The target is an Xcc1710-like domain-containing protein from Coxiellaceae, and the binder is an antibody Fv, a heavy-chain variable domain paired with a light-chain one. Residues are numbered sequentially along each chain.

Target sequence: MLLTENIGVGNYRIQSYDSKSVLINETLYTSSVVVFPSVLIENWGPKSLEDIKIRHFRSIFSLNPETIILGTGRKFSFLDPEKLELLLQQKIGIECMDTGAACRTYSALNSQGRRVAAALII

Starting design, heavy chain then light chain: VH: EVQLVESGGGLVQPGGSLRLSCAASGFTISLQWMHWVRQAPGKGLEWVAAIFPLSGATYYADSVKGRFTISADTSKNTAYLQMNSLRAEDTAVYYCSRFSIYYGFDVWGQGTLVTVSS VL: DIQMTQSPSSLSASVGDRVTITCRASQDIRGFLAWYQQKPGKAPKLLIYSASKLYSGVPSRFSGSRSGTDFTLTISSLQPEDFATYYCQQSKSSQFTFGQGTKVEIK

The two are predicted to dock like this:
């Protein structure tokens, strides 16, 4: 397994989403990403909600976000109860919604200066 | 203290319209899943609709799609249910509730009665 | 839609009895199951989340368990305040559904 992490600097803004890609700071991403105001994690790893493991959240925990907005793909779904219990133990909030809604939620909160992480399944 | 207070229920004729309100206090609804759940007299609970106010993401039960619209005004910390083309089978107590991804429906209002009758 | 079938629809029991209520999902819902208690004229109250986890402030005599698509709410020793109607509810799909309810009455 080869993990490549591109950590950018600056204020990352989500400009558009079309179910197959997301446009962030003029760059198009076609694989799952984590968007934080000061950090972008490319090639986050999960291709579907079922692929998510606790390890995928570790880099997000280090950002210490106010909350995680999980974009679950085209259809809304919830993260498995076992994984939710572990996140609850970390005392970090999470909300699940379809990826389009997650993009809109991130954009609204980012424009307010809030420190949230959008973990997007694409 | 976390509270939800529903209002706007009443008597309405079939085919009519009614708008329910759900005022929240003790928390901000903008980042919370807000739901309507109804209960016909002497019957069980039936989920109706959900909204995530900040994004405007909405979901509806098949029984109300196209007739009911859930909405929210974050500046008033209030969710709404616009009910159109009402039918007798829509007669129920309508509860507003918050859905926690961790716990489920952990906060409920007292309910407001909607009666659809000619 | 995912159908939730509760049994029994009602039961009569005495204080101190062990009460068991079951809920069957029409398809696999994993652990996306909650139990609620409702008394006449009141809103429901959350008891159990994630099939088996006790919600804060709920007495330890309440427990939940899962076997495949079958879910069980158990009250180990029924108390006077436990006479109510109980509902299961699935959140696996965005079309949330409740069981039809189980009324627990005093014998």
């Amino acid at each position: 397994m080869l993990l490549t992490e591109n950590i950018g600097v600056g204020n990352y803004r989500i400009q558009s989403y079309d179910s197959k890609s997301v446009l962030i700071n003029e760059t198009l991403y076609t694989s799952s990403v984590v968007v934080f105001p000061s950090v972008l994690i490319e090639n986050w790893g999960p291709k579907s909600l079922e692929d998510i493991k606790i390890r995928h959240f570790r880099s997000i925990f280090s950002l210490n976000p106010e909350t995680i907005i999980l974009g679950t793909g085209r259809k809304f779904s919830f993260l498995d109860p076992e994984k939710l219990e572990l996140l609850l133990q970390q005392k970090i909030g999470i909300e699940c919604m379809d990826t389009g809604a997650a993009c809109r939620t991130y954009s609204a909160l980012n424009s307010q200066g809030r420190r949230v992480a959008a973990a997007l399944i694409i | 203290e976390v509270q939800l207070v529903e209002s706007g229920g009443g008597l309405v004729q079939p085919g009519g319209s009614l708008r329910l309100s759900c005022a929240a206090s003790g928390f901000t609804i903008s980042l919370q899943w807000m739901h309507w759940v109804r209960q016909a007299p002497g019957k069980g609970l039936e989920w109706v609709a959900a909204i995530f106010p900040l994004s405007g993401a909405t979901y509806y039960a098949d029984s109300v799609k196209g007739r009911f619209t859930i909405s929210a005004d974050t500046s008033k910390n209030t969710a709404y249910l616009q009910m159109n083309s009402l039918r007798a089978e829509d007669t129920a107590v309508y509860y507003c509730s918050r859905f926690s991804i961790y716990y489920g429906f952990d906060v409920w209002g007292q309910g407001t009665l909607v009666t659809v009758s000619s | 839609d995912i159908q939730m079938t509760q049994s029994p629809s009602s039961l009569s029991a005495s204080v101190g009895d062990r009460v068991t209520i079951t809920c069957r999902a029409s398809q696999d819902i994993r652990g996306f199951l909650a139990w609620y208690q409702q008394k006449p004229g009141k809103a429901p109250k959350l008891l159990i989340y994630s099939a088996s986890k006790l919600y804060s402030g709920v007495p330890s005599r309440f427990s939940g368990s899962r076997s495949g698509t079958d879910f069980t709410l158990t009250i180990s020793s029924l108390q006077p305040e436990d006479f109510a109607t109980y509902y299961c509810q699935q959140s696996k799909s965005s079309q949330f559904t409740f069981g039809q309810g189980t009324k627990v009455e005093i014998k």

Both the structures and the rankings here are computed, and no binding has been measured in the laboratory.

In the starting model, the heavy chain covers most of the site. Its Tyr102 and Tyr103 lie against a greasy helix of the target (Leu84, Leu87, Leu88), and Ile101 reaches from there to the strand residues Ile94, Glu95 and Cys96. Trp33 and Phe52 also meet this strand, around Met97. Leu31, Leu54 and Ser55 sit along a second stretch of helix, from Ala101 to Leu109. The light chain works at the edge, near a target loop holding Phe76, Phe78 and Asp80: Arg30 forms a salt bridge with Asp80, while Phe32 and Phe96 pack on Phe78. Each step below tries one or two replacements on the best design so far.

The first step is light-chain Ser94 to Pro. Ser94 sits in CDR-L3 and makes only slight contact with target Phe76. The new version ranks about the same, so the starting design stays the best design so far. Pro94 now packs on Phe76, probably because its nonpolar ring suits an aromatic neighbor better than a small polar side chain does, but the extra contact brings no clear predicted gain.

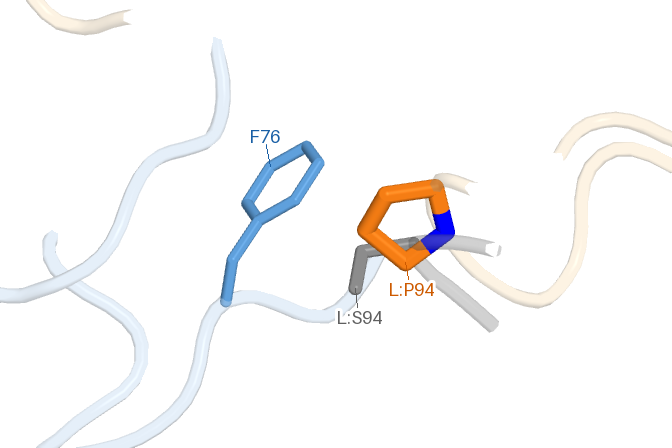
Close-up of light-chain Ser94 to Pro beside target Phe76, with the old side chain in gray, the new one in orange and the target residue in blue. Throughout, dashed lines are the polar contacts of just the one model drawn; some don't hold up in repeat predictions, and the text doesn't count them.

The next step pairs heavy-chain Leu54 to Tyr with light-chain Gly31 to Val. Leu54, in CDR-H2, packs on target Ala108 and Leu109; Gly31, in CDR-L1, lightly brushes Pro81. The pair ranks far worse and is dropped. Neither new side chain has a dependable modeled position, so no new contacts can be read. Tyrosine's bulk may not fit where leucine sat, but the two replacements cannot be separated here.

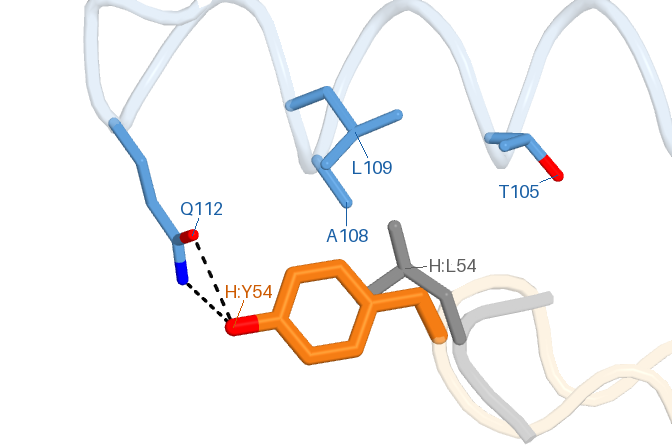
Close-up of heavy-chain Leu54 to Tyr, with target Thr105, Ala108, Leu109 and Gln112.

Two heavy-chain replacements follow together: Ser55 to Thr and Phe99 to Thr. Ser55 packs on target Ala101, and its backbone hydrogen-bonds to Arg104. Phe99, in CDR-H3, packs on Phe78. This version also ranks far lower, and the starting design is kept. The model gives no reliable placement for either threonine. Phe99 to Thr removes an aromatic side chain from an aromatic contact, a plausible cost, yet the added bulk at position 55 could matter too.

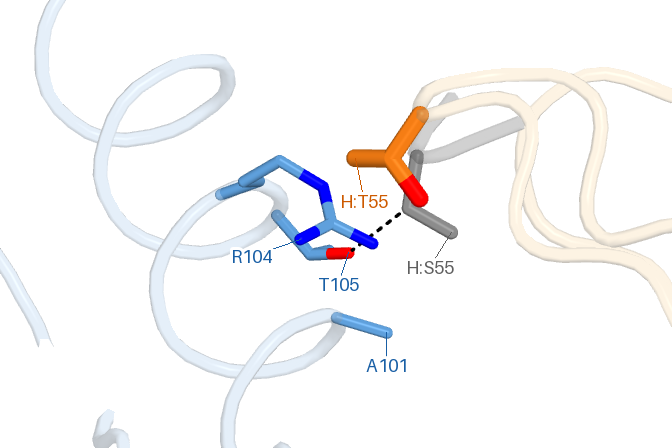
Close-up of heavy-chain Ser55 to Thr, with target Ala101, Arg104 and Thr105.

Now consider heavy-chain Ile101 to Tyr, alone. Ile101 is a central CDR-H3 residue, touching target Phe78, Leu84, Ile94, Glu95 and Cys96. The replacement ranks far worse than the best design so far, which is unchanged. Tyr101 cannot be placed with confidence. The likely problem is size: a residue enclosed by so many neighbors leaves little room for a larger, more polar ring.

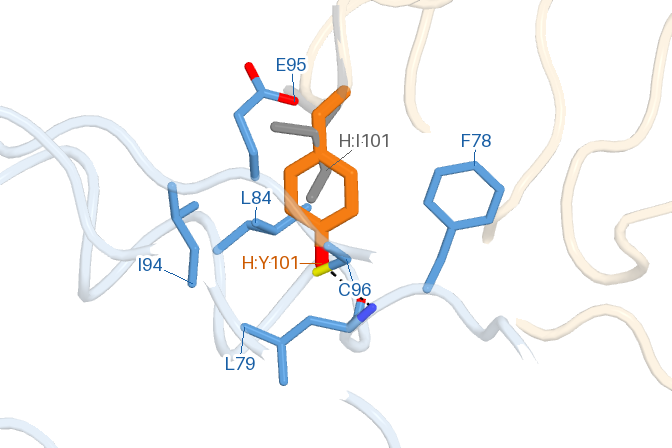
Close-up of heavy-chain Ile101 to Tyr, with target Phe78, Leu79, Leu84, Ile94, Glu95 and Cys96.

Next door, heavy-chain Tyr102 is replaced by Asp. Tyr102 packs on target Leu84, Leu87, Leu88 and Ile94, and its side chain hydrogen-bonds to the backbone of Ile92. Again the design ranks far lower and is not carried forward. Asp102 has no trustworthy modeled position. A small, negatively charged side chain is probably a poor match for a pocket lined with leucine and isoleucine.

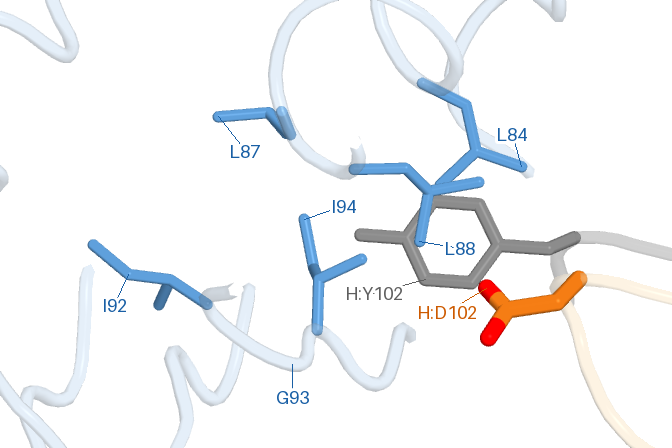
Close-up of heavy-chain Tyr102 to Asp, with target Leu84, Leu87, Leu88, Ile92, Gly93 and Ile94.

The following step turns to the light chain, with Phe32 to Ala. Phe32, in CDR-L1, packs on target Phe78, Leu79, Asp80 and Pro81. The result ranks better and becomes the best design so far. Ala32 itself keeps only a faint contact with Pro81, but the surroundings change: light-chain Arg30 now packs on Asp80, and light-chain Lys92 gains a salt bridge with it. A smaller side chain may leave the positive residues freer to approach this negative one.

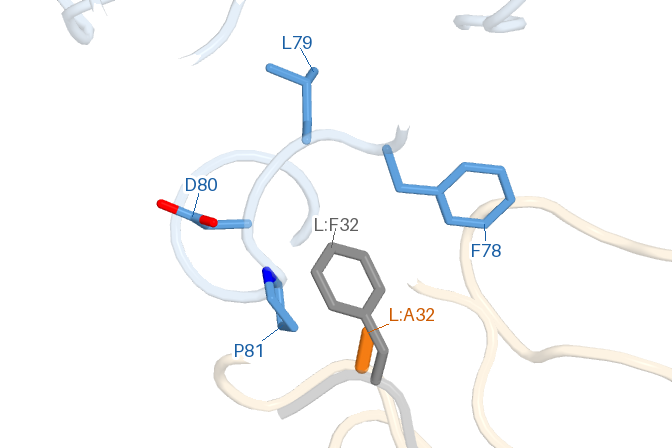
Close-up of light-chain Phe32 to Ala, with target Phe78, Leu79, Asp80 and Pro81.

With Ala32 in place, heavy-chain Ile101 is tried as Leu. Ile101 still touches Phe78, Leu84, Ile94, Glu95 and Cys96 of the target. This version ranks worse, though not drastically, and is set aside. Leu101 reaches the same five residues, but heavy-chain Tyr103 loses its packing on Leu88. Leucine matches isoleucine in size and greasiness but not in shape, so a small misfit that disturbs its neighbor is a reasonable guess.

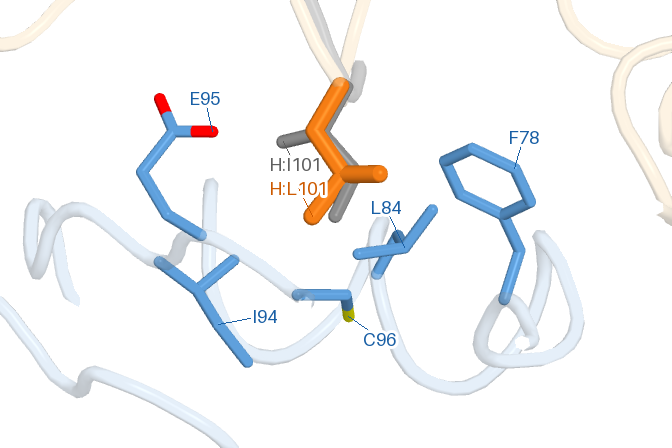
Close-up of heavy-chain Ile101 to Leu, with target Phe78, Leu84, Ile94, Glu95 and Cys96.

Heavy-chain Tyr103 is itself the subject of the next step, becoming Asn. Tyr103 packs on target Leu88. The replacement ranks far worse, leaving the Ala32 design in the lead. Asn103 finds no steady contact with the target, and nearby Ile101 and Tyr102 lose their packing on Glu95 and Leu87. The likely reason is that a short polar side chain cannot replace a large aromatic one against leucine.

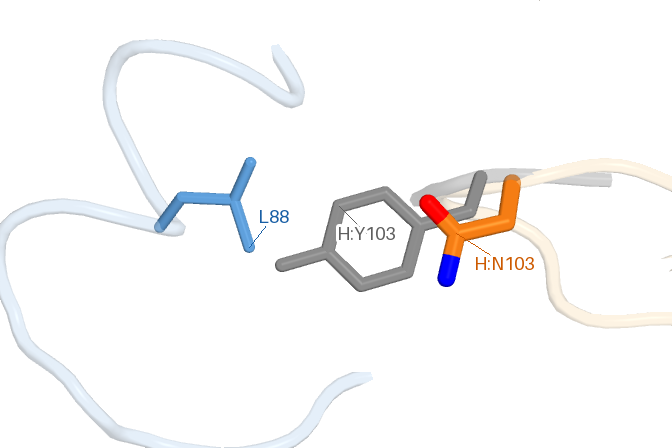
Close-up of heavy-chain Tyr103 to Asn, with target Leu88.

The next replacement is light-chain Lys92 to His. Lys92 holds the salt bridge with target Asp80 that appeared alongside Ala32. The change ranks about level with the best design so far, which is retained. His92 only grazes Ser77 and Phe78, and the salt bridge is gone. The contacts do not explain why this loss costs so little, and they caution against crediting the earlier gain to that bridge alone.

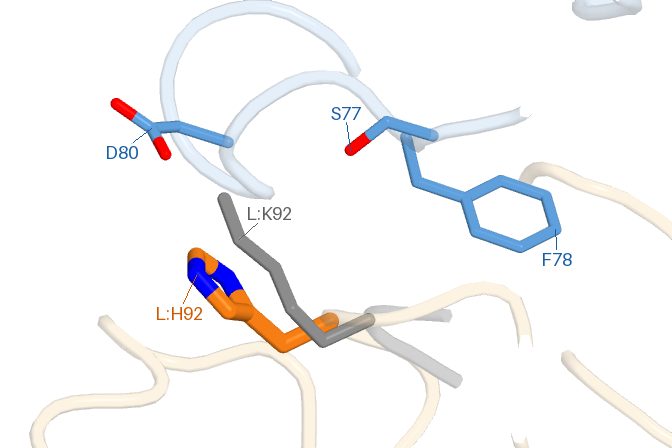
Close-up of light-chain Lys92 to His, with target Ser77, Phe78 and Asp80.

Another heavy-chain pair comes next: Leu31 to Pro and Tyr59 to Arg. Leu31 packs on target Leu109, while Tyr59 packs on Phe76 and hydrogen-bonds to Asp98. Together they rank far lower, and neither is kept. Pro31 slips to a weak contact with Glu95. Arg59 packs on Phe76 and Phe78 but loses the Asp98 bond, and Ile101, Tyr102 and Tyr103 each give up a contact. Losing the greasy Leu31 contact may contribute, though the blame cannot be divided.

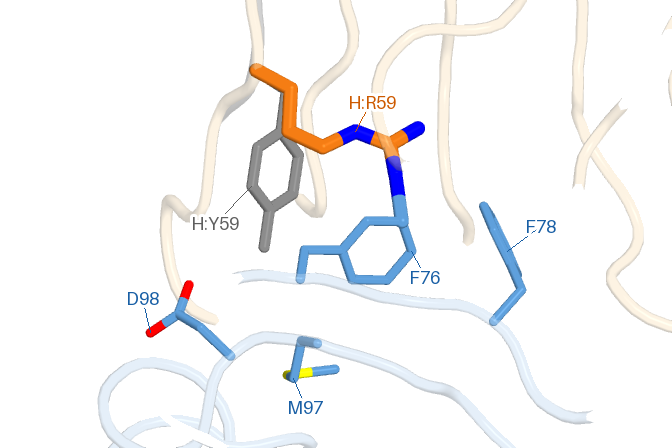
Close-up of heavy-chain Tyr59 to Arg, with target Phe76, Phe78, Met97 and Asp98.

Heavy-chain Ser55 returns, this time changed alone to Ala. In the current model Ser55 packs on target Arg104 and Thr105 and hydrogen-bonds to Thr105. The alanine version ranks higher and is the new best design so far. Ala55 packs on Ala101, and its backbone hydrogen-bonds to Arg104; Ile101 loses its contact with Phe78. A small nonpolar side chain probably suits the surface near Ala101, enough to outweigh the lost serine bond in the prediction.

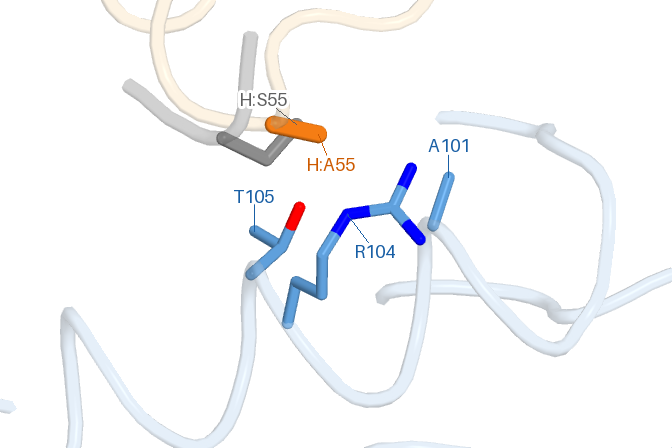
Close-up of heavy-chain Ser55 to Ala, with target Ala101, Arg104 and Thr105.

The next heavy-chain pair is Ala57 to Pro with Tyr102 to Asn. Ala57 lightly touches target Ala101; Tyr102 has the same leucine and isoleucine contacts as before, plus its bond to the Ile92 backbone. The pair ranks far worse, so the Ala55 design stands. Pro57 gains packing on Met97 and Ala101, but Asn102 keeps only Leu88. Some neighbors gain contacts and others lose them. Asparagine's small polar side chain is a likely weakness in this greasy pocket, although Pro57 may share in the result.

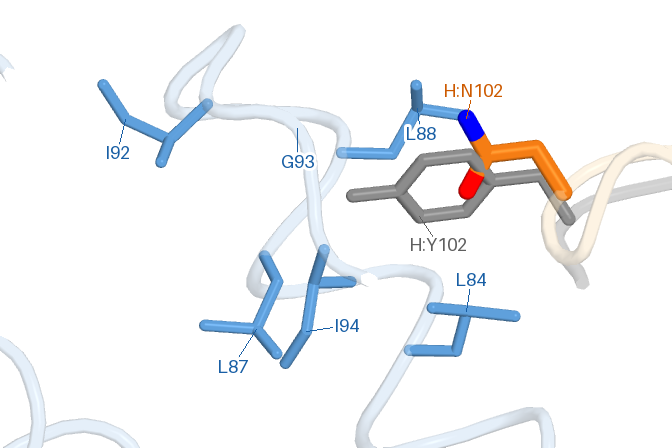
Close-up of heavy-chain Tyr102 to Asn, with target Leu84, Leu87, Leu88, Ile92, Gly93 and Ile94.

One replacement per chain follows: heavy-chain Tyr103 to Trp and light-chain Phe96 to Leu. Tyr103 packs on target Leu88, and Phe96 on Phe78. There is no real change in rank, and the best design so far remains. Trp103 still packs on Leu88 and Leu96 on Phe78. Each swap retains a large nonpolar surface, which plausibly explains the tolerance, though opposing small effects could be hidden in a pair.

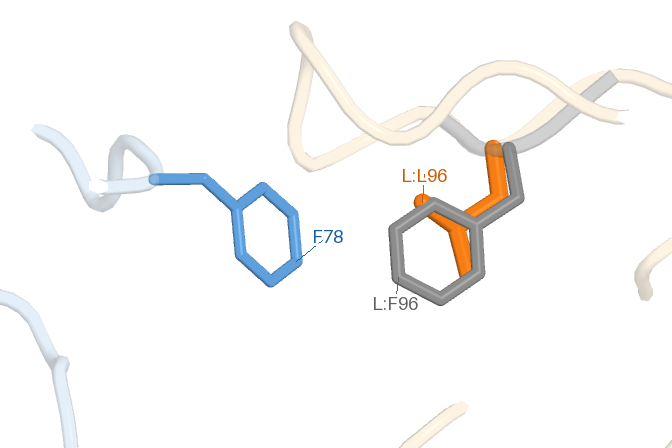
Close-up of light-chain Phe96 to Leu, with target Phe78.

Light-chain Gly31 is now changed to Leu. Gly31 scarcely meets target Pro81. The replacement ranks about equal, and glycine is kept. Leu31 does pack on Pro81, as a larger nonpolar side chain can, but the added contact earns no clear predicted advantage at this edge.

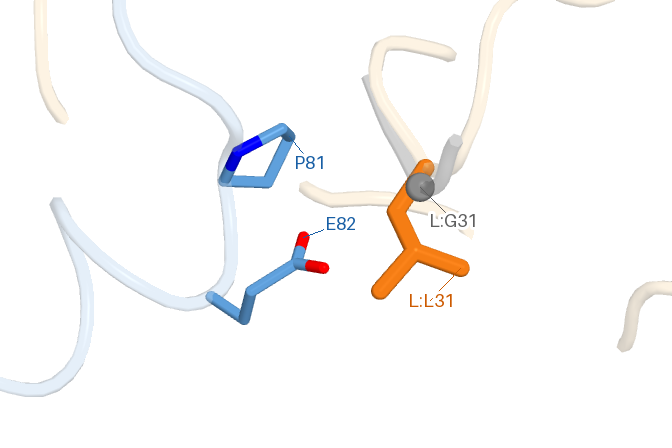
Close-up of light-chain Gly31 to Leu, with target Pro81 and Glu82.

The next step combines heavy-chain Tyr59 to His with light-chain Ser94 to Pro. Tyr59 packs on target Phe76 and hydrogen-bonds to Asp98; Ser94 by now also packs on Phe76. The pair ranks better and replaces the best design so far. His59 and Pro94 both pack on Phe76, while the Asp98 bond disappears. Heavy-chain Trp33 and Ile101 gain packing on Phe78, and the backbone of light-chain Lys92 hydrogen-bonds to Ser77. A smaller aromatic ring at position 59 may allow a closer fit around the loop, but the pair does not show which replacement helps.

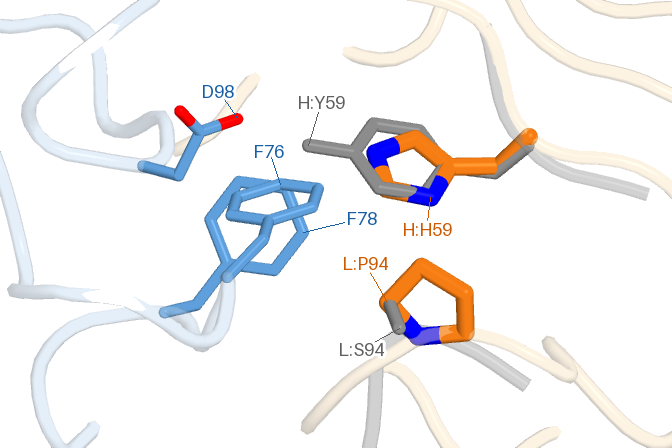
Close-up of heavy-chain Tyr59 to His and light-chain Ser94 to Pro, with target Phe76, Phe78 and Asp98.

This last version is the overall best. It carries light-chain Ala32 and Pro94 with heavy-chain Ala55 and His59, and it ranks far better than the starting design.

Overall best design, heavy chain then light chain: VH: EVQLVESGGGLVQPGGSLRLSCAASGFTISLQWMHWVRQAPGKGLEWVAAIFPLAGATHYADSVKGRFTISADTSKNTAYLQMNSLRAEDTAVYYCSRFSIYYGFDVWGQGTLVTVSS VL: DIQMTQSPSSLSASVGDRVTITCRASQDIRGALAWYQQKPGKAPKLLIYSASKLYSGVPSRFSGSRSGTDFTLTISSLQPEDFATYYCQQSKSPQFTFGQGTKVEIK

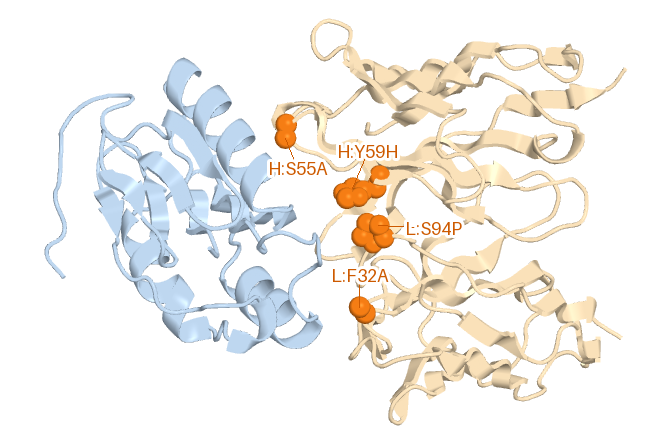
The whole complex, with the target in pale blue, the binder in pale orange and the side chains that differ from the start shown as orange spheres.

What does this target want from a binder? The predictions favor a greasy, closely fitted heavy-chain center. Position 101 calls for isoleucine: leucine ranks worse and tyrosine far worse. Position 102 favors tyrosine, which covers the leucines and bonds to the Ile92 backbone; aspartate fails alone, and asparagine fares badly in a pair. Position 103 needs a large aromatic side chain against Leu88, since tryptophan is tolerated in a pair and asparagine is not. Leu31, Leu54 and Phe99 make sensible nonpolar contacts, but their replacements were tested only in pairs, so their importance is less certain. Trp33 and Phe52 look central too, yet were never varied.

Around the edges, small can be better. Alanine is favored at heavy-chain 55 and light-chain 32. Histidine at heavy-chain 59 is promising but unproven alone, as it arrived with Pro94, which made little difference by itself in the starting design. Light-chain positions 31, 92 and 94 accept change without much predicted effect, at least in the single replacements tried. Above all, avoid small polar or charged side chains against the leucine-rich helix, avoid extra bulk at position 101, and do not assume that one more contact means stronger predicted binding.